# Side-chain swaps in a minibinder against ISG15

The target was ISG15 ubiquitin like modifier from *Echeneis naucrates*.

Target sequence: MEIFVSTVTESFSLTVQPQDTVGSLKLLIQQKVGAPPGQQRLVIDNGRRTELSDDSRQVQSYGLRSGSTVTLLVVQQNSDKFQIHLITDKGATHTYDVRAEETVAELKRRVEQRERVPVSQQRLVHQSQDLGEGRLVDYGVAAGSTIQLLLRLRGGPTH

Starting minibinder sequence: SSKESEEEIIEEIIKILNKIIKFRYIFGSKKEVLKEIRKIAKLIKKLPKSREEKEEIAKLILQYILFYGVLSKEELKEVLKEIKEELKQ

Structure prediction before any mutation:
């Protein structure tokens, strides 16, 4: 379906599917305006003003339809990136530029793409602590941090 | 003379913007909103920034006003035109 993204000075169209998430819509908007999803606020007005505030929800659940106009507000937030070091399962060290608000899940997907280790097999360790759910910074990950990639195996090595 | 710092000017702009955003829920006059926007325009003009930077600040402020539904896009395009003309002076 075709929708419009509007500001005071501009309007552009996007092709989206009703099942697309708000997060995926924000990625498409990023390609057009440069602002990362964390800096975007979106609202529609279908007789009542509704903010698309949950990035995991489908756009259709907010009432987005073909011809809908979404009003975009770009807010200034801290989006500074910093560099970390990943020690791979093969012992190589690779650098990753991560955002301050980046989640463990997001990093694991990037590691899968680059290191070819499925997310389900990844065990990321920082300072002897497994990285579970949440933000990297919640685990003390900062500029210059080293994260080890270990393989998650059922039963592990025996003997 | 003592001039307001850039930070003090920005704080006053933000204060006025918050007042505008609340007008739809407390007082319902577009004339009052436009009056407050003109105060913001005068404050923007005082900033130690280029005309292009001042125009970008004005666009951002009007984008907030649009986002909260206080004025229409058409009204805000006319307001932006007035602000740009003022900044040329």
């Amino acid at each position: 379906m075709e929708i419009f993204v509007s500001t005071v000075t501009e309007s552009f169209s996007l092709t989206v599917q009703p099942q697309d998430t708000v997060g995926s819509l924000k990625l498409l908007i990023q390609q057009k305006v440069g602002a990362p999803p964390g800096q975007q606020r979106l609202v529609i007005d279908n007789g009542r003003r509704t903010e698309l505030s949950d990035d995991s929800r489908q756009v259709q659940s907010y009432g987005l339809r073909s011809g809908s106009t979404v009003t975009l507000l770009v807010v200034q937030q801290n989006s500074d990136k910093f560099q970390i070091h990943l020690i791979t399962d093969k012992g190589a060290t690779h650098t990753y530029d991560v955002r301050a608000e980046e989640t463990v899940a997001e990093l694991k997907r990037r590691v899968e793409q680059r290191e070819r280790v499925p997310v389900s097999q990844q065990r990321l360790v920082h300072q002897s602590q497994d990285l579970g759910e949440g933000r990297l910074v919640d685990y003390g990950v900062a500029a210059g941090s080293t994260i080890q990639l270990l393989l998650r195996l059922r039963g592990g090595p025996t003997h | 003379s003592s001039k307001e710092s850039e930070e003090e000017i920005i704080e006053e702009i933000i204060k006025i913007l918050n007042k505008i955003i609340k007008f739809r829920y407390i007082f319902g006059s577009k004339k009052e909103v436009l009056k407050e926007i003109r105060k913001i325009a005068k404050l923007i003009k005082k900033l130690p920034k280029s005309r292009e930077e001042k125009e970008e600040i004005a666009k951002l402020i009007l984008q907030y006003i649009l986002f909260y539904g206080v004025l229409s896009k058409e009204e805000l395009k006319e307001v932006l035109k007035e602000i740009k003309e003022e900044l040329k002076q």

All structures and binding outcomes described here were computed, and none was measured.

## 1. L47M and V70I

The first variant combined L47M with V70I and ranked about level with the starting design, which remained the working design. Neither loop position held a steady contact with the target, before or after. Elsewhere, binder Q63 lost its contacts with target L72 and L73, and binder Y68 its hydrogen bond to target R41, at no evident net cost.

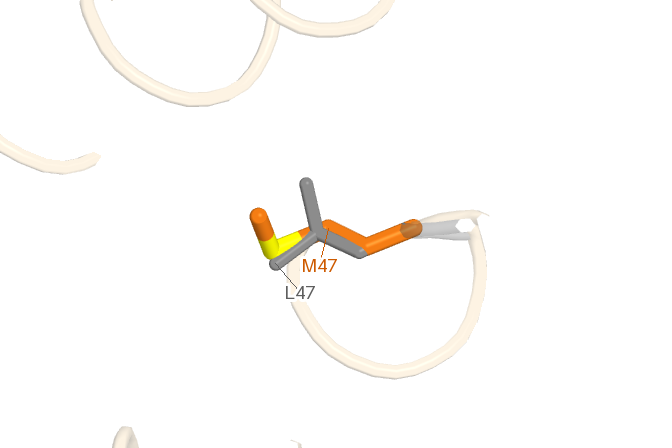
L47M is shown with no target residue near enough to draw; close-ups colour old side chains gray, new ones orange and target residues blue. The close-ups each come from a single predicted structure, whose polar contacts are dashed; the description keeps to bonds found in a majority of the models.

## 2. E52K and E78K

Two charge reversals, E52K in helix 3 and E78K in helix 4, were predicted to strengthen binding. Neither site engaged the target steadily as glutamate or lysine, so contacts did not explain the gain, although longer-range electrostatics may have contributed. Both swaps entered the working design.

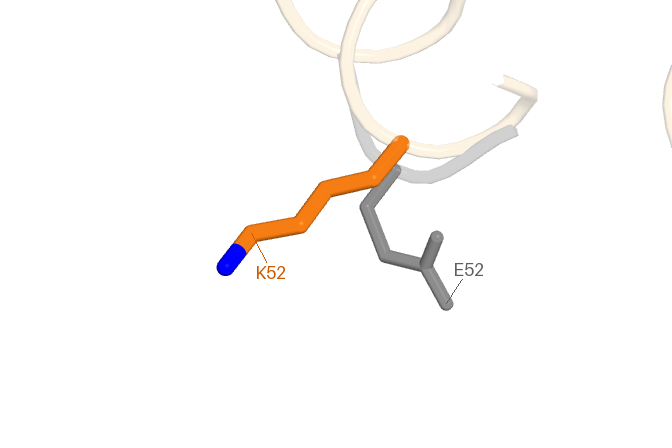
E52K is shown, with no target residue within drawing distance.

## 3. Q63E and L66K

With Q63E and L66K in helix 3, the variant ranked far below the working design. Binder Q63 and L66 had both rested against target loop residues T7 and V8, with Q63 hydrogen-bonding to the V8 backbone and L66 also reaching target T71. The variant could not be placed reliably. Burying new charges may have been costly, but the swaps' shares could not be separated.

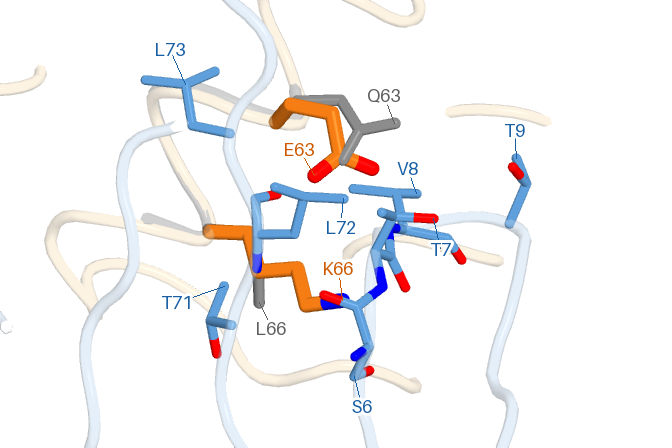
Q63E and L66K are overlaid on the earlier pose beside target T7, V8 and T71.

## 4. Q63H and Y68H

The predicted effect of Q63H with Y68H was strongly negative. In the working design, these helix 3 residues hydrogen-bonded to the target's V8 backbone and to R41, respectively; the variant had no dependable binding geometry. Histidine can form hydrogen bonds too, but it is less flexible than glutamine and shorter than tyrosine, so it may have missed those partners.

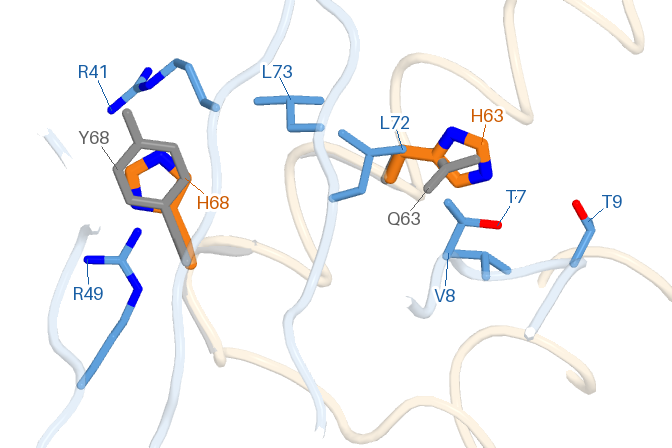
Q63H and Y68H are superimposed on the earlier pose near target T7, V8 and R41.

## 5. L60I and F67E

L60I and F67E, both in helix 3, were predicted to be severely damaging. Binder L60 had only grazed target L73 and V74. Binder F67, however, had lain across target strand residues R41, L42, V43, R49, E51 and L73, its backbone hydrogen-bonded to R49. No convincing complex emerged, probably because a carboxylate suited this surface of aliphatic groups and charged residues' hydrocarbon stems poorly.

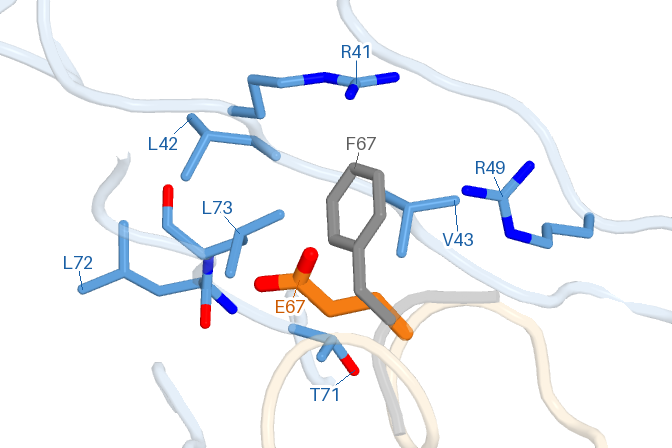
F67E is laid onto the earlier pose among target R41, V43, R49 and L73.

## 6. F67I and Y68K

The variant carrying F67I and Y68K was expected to be a much weaker binder, and its position on the target was uncertain. Isoleucine kept binder position 67 hydrophobic but lacked the broad ring that had covered the target strands. Lysine put a positive charge where Y68 had bonded to the positively charged target R41. Either change could have been responsible.

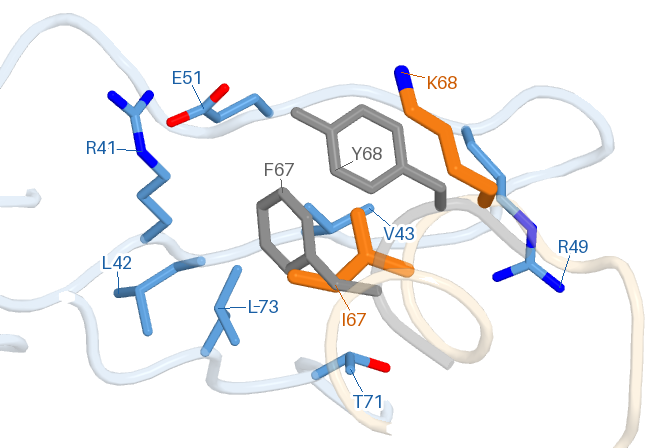
F67I and Y68K appear with target R41, V43, R49 and L73.

## 7. F67Y and L76M

Pairing F67Y with L76M ranked far lower than the working design and left the complex unresolved. Tyrosine preserved the ring but added a hydroxyl, which may have lacked room or a partner against the target strands. In helix 4, binder L76 had leaned on target V8, a contact that the more flexible methionine might have held less well.

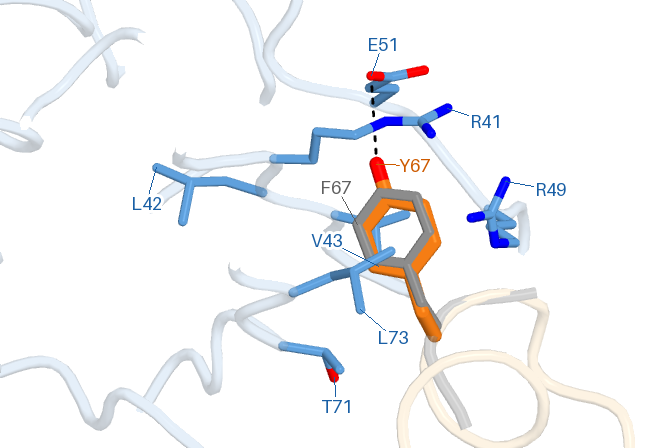
F67Y is shown with target R41, V43, E51 and L73.

## 8. L66I and K73I

Together, L66I and K73I were predicted to weaken binding greatly. Binder K73, in helix 4, had touched target V8 and hydrogen-bonded to target S6 and the backbones of T7 and E10. An isoleucine side chain cannot donate such bonds, a plausible reason why no reliable arrangement was found. Branching nearer the backbone at binder position 66 may also have disturbed the fit against target T7, V8 and T71.

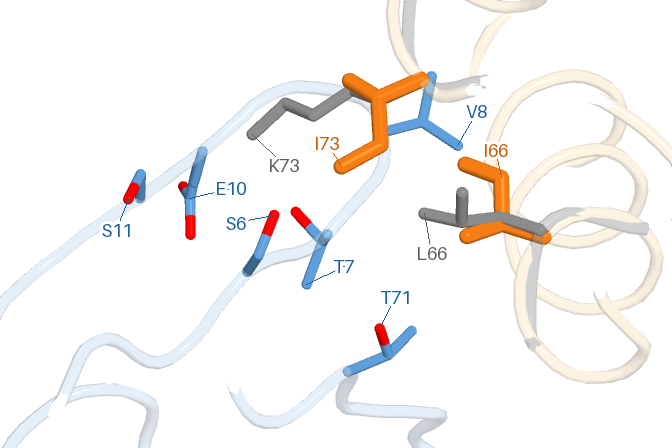
K73I and L66I are overlaid on the earlier pose with target S6, T7, V8, E10 and T71.

## 9. L60A and L76N

Next came L60A with L76N, whose predicted effect was sharply negative. The variant had no well-defined placement. Alanine shortened a side chain that had merely brushed target L73 and V74, while asparagine made a hydrophobic partner of target V8 polar. The latter seemed the likelier cause, though neither swap was tested alone.

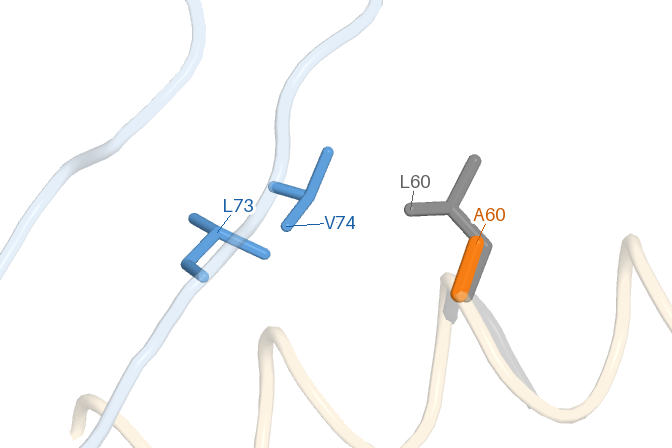
L60A is superimposed on the earlier pose beside target L73 and V74.

## 10. N18K and Y68E

The N18K and Y68E variant ranked lower than the working design. Binder position 18, in helix 1, made no lasting target contact in either form. Position 68 traded its hydrogen bond to target R41 for a salt bridge with target R49. Binder K59 and F67 gained packing against target T9 and T71, respectively, but binder Q63 lost its bond to the V8 backbone. The new contacts apparently did not repay the lost ones.

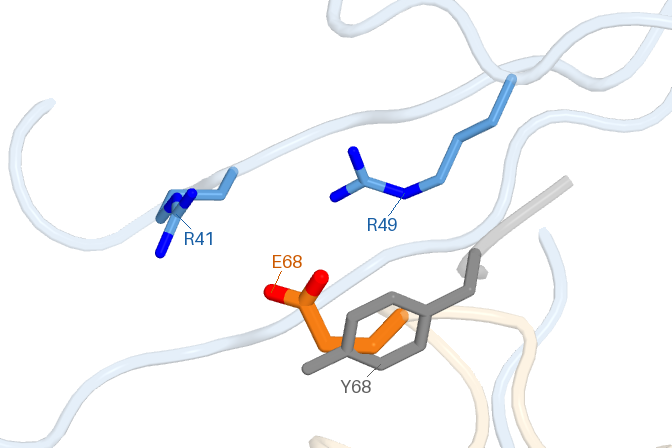
Y68E appears with target R41 and R49.

## 11. Q63N and L76A

Q63N combined with L76A was predicted to be highly damaging. Both original binder residues had contacted target V8, and with both shortened, no trustworthy complex was obtained. Asparagine retained an amide for hydrogen bonding, whereas alanine gave up most of leucine's hydrophobic surface, so lost packing at position 76 was a reasonable suspect.

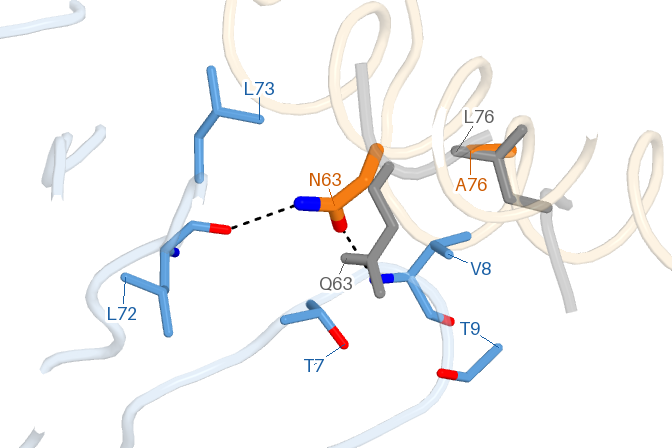
Q63N and L76A are shown near target T7, V8 and T9.

## 12. Q63E and Y64Q

Swapping in Q63E and Y64Q gave what was expected to be a weaker binder. Yet binder E63 kept the contacts with target T7 and V8, including the backbone hydrogen bond, Q64 still met target L73 from helix 3, and binder K59 gained packing against target T9. Contacts alone therefore did not explain the decline. A partly buried charge or the missing aromatic ring might have.

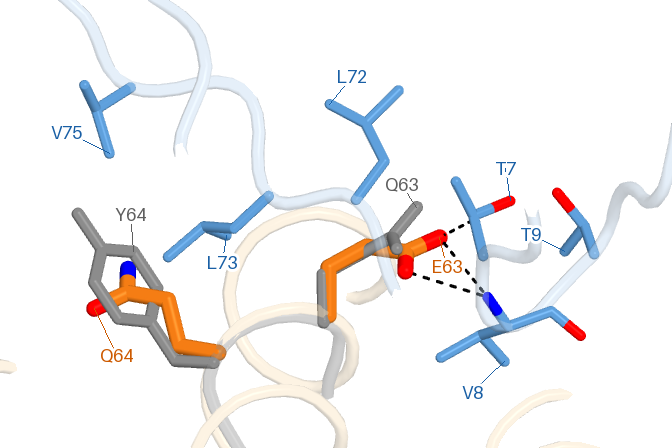
Q63E and Y64Q appear alongside target T7, V8 and L73.

## 13. L66I and F67Y

When L66I and F67Y were combined, the variant ranked far lower. Its binding mode was uncertain, whereas the original residues had together spanned the target's T7–V8 loop and neighbouring strands. Each swap had now fared badly with two different partners, suggesting, without isolating either, that this surface was sensitive to exact shape.

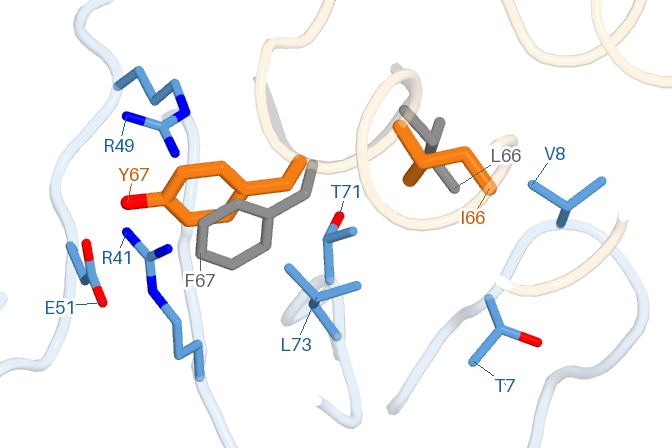
F67Y and L66I are laid onto the earlier pose near target V8, R41, T71 and L73.

## 14. L62G and F67M

A large loss of binding strength was predicted for L62G with F67M, and the variant could not be positioned with confidence. Binder L62 had only skimmed target V8, but glycine may have destabilised helix 3. Methionine, though hydrophobic, probably could not reproduce the flat face that F67 had presented to the target strands.

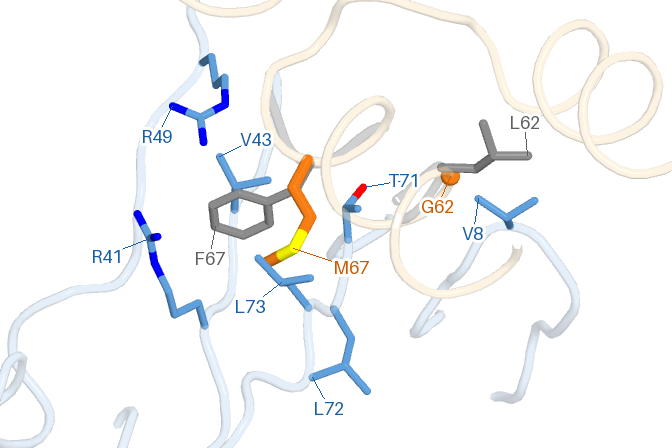
F67M and L62G are overlaid on the earlier pose with target V8, R41, V43 and L73.

## 15. L66I and F67L

L66I with F67L was also predicted to be very damaging. No credible complex replaced the one in which binder L66 met the target loop and F67 covered the strands. Both positions stayed nonpolar, so hydrophobicity alone appeared insufficient. The working design still carried only E52K and E78K.

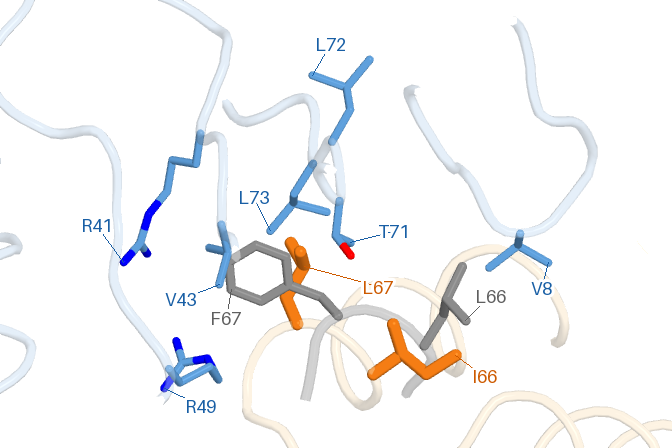
F67L and L66I are shown with target V8, V43, T71 and L73.

## 16. K59I and Q63N

The helix 3 swaps K59I and Q63N were predicted to be advantageous, and both joined the working design. Binder K59 had made only glancing contact with target T9, whereas I59 settled against it, plausibly suiting threonine's methyl group. Binder N63 gave up packing with target T7 but kept both the V8 contact and its backbone hydrogen bond. Neither swap could be credited alone, but asparagine's acceptance here pointed to L76A as the main liability in variant 11.

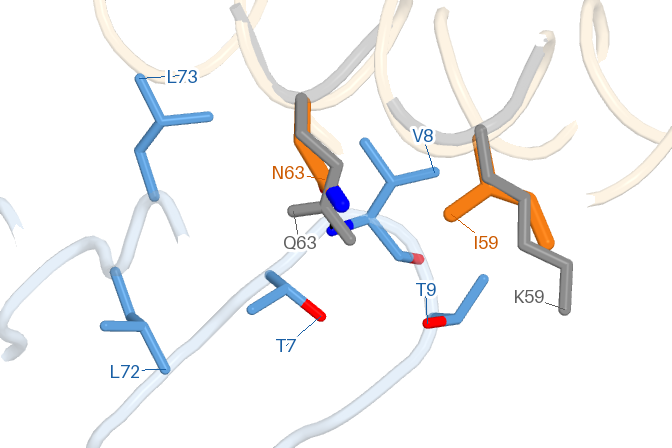
Q63N and K59I appear beside target T7, V8 and T9.

## What the target wanted from a binder

The best design was variant 16, which carried E52K, K59I, Q63N and E78K. It ranked far higher than the start and had a confidently predicted interface.

Final sequence: SSKESEEEIIEEIIKILNKIIKFRYIFGSKKEVLKEIRKIAKLIKKLPKSRKEKEEIAILILNYILFYGVLSKEELKKVLKEIKEELKQ

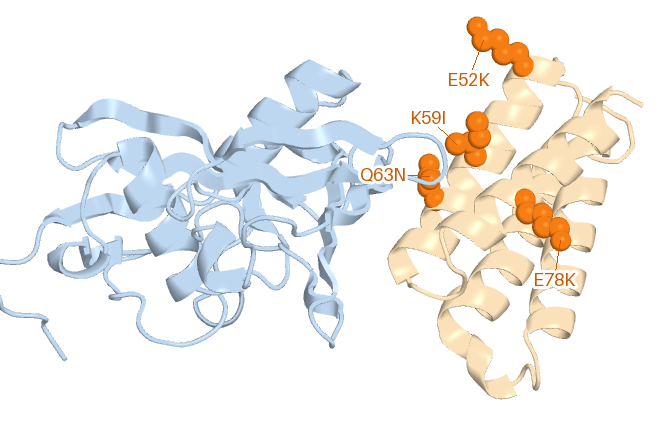
The final complex shows the target in pale blue, the binder in pale orange and side chains changed from the start as orange spheres.

The predictions favored a binder that gripped two neighbouring target surfaces with helices 3 and 4. At the target's T7–E10 loop, they favored binder leucines at 66 and 76 around V8, isoleucine at 59 against T9, a neutral amide at 63 bonding to the V8 backbone, and lysine at 73 bonding to S6 and the loop backbone. On the target strands, they favored phenylalanine at binder position 67, flanked by tyrosines at 64 and 68 that met L73 and R41, respectively.

Every variant that replaced binder Y64, L66, F67, Y68, K73 or L76 ranked lower, as did those altering the peripheral L60 or L62, although paired swaps left individual blame uncertain. The predictions thus argued against new charges in the packed centre, smaller or polar residues at 76, and even conservative substitutes at 66 and 67.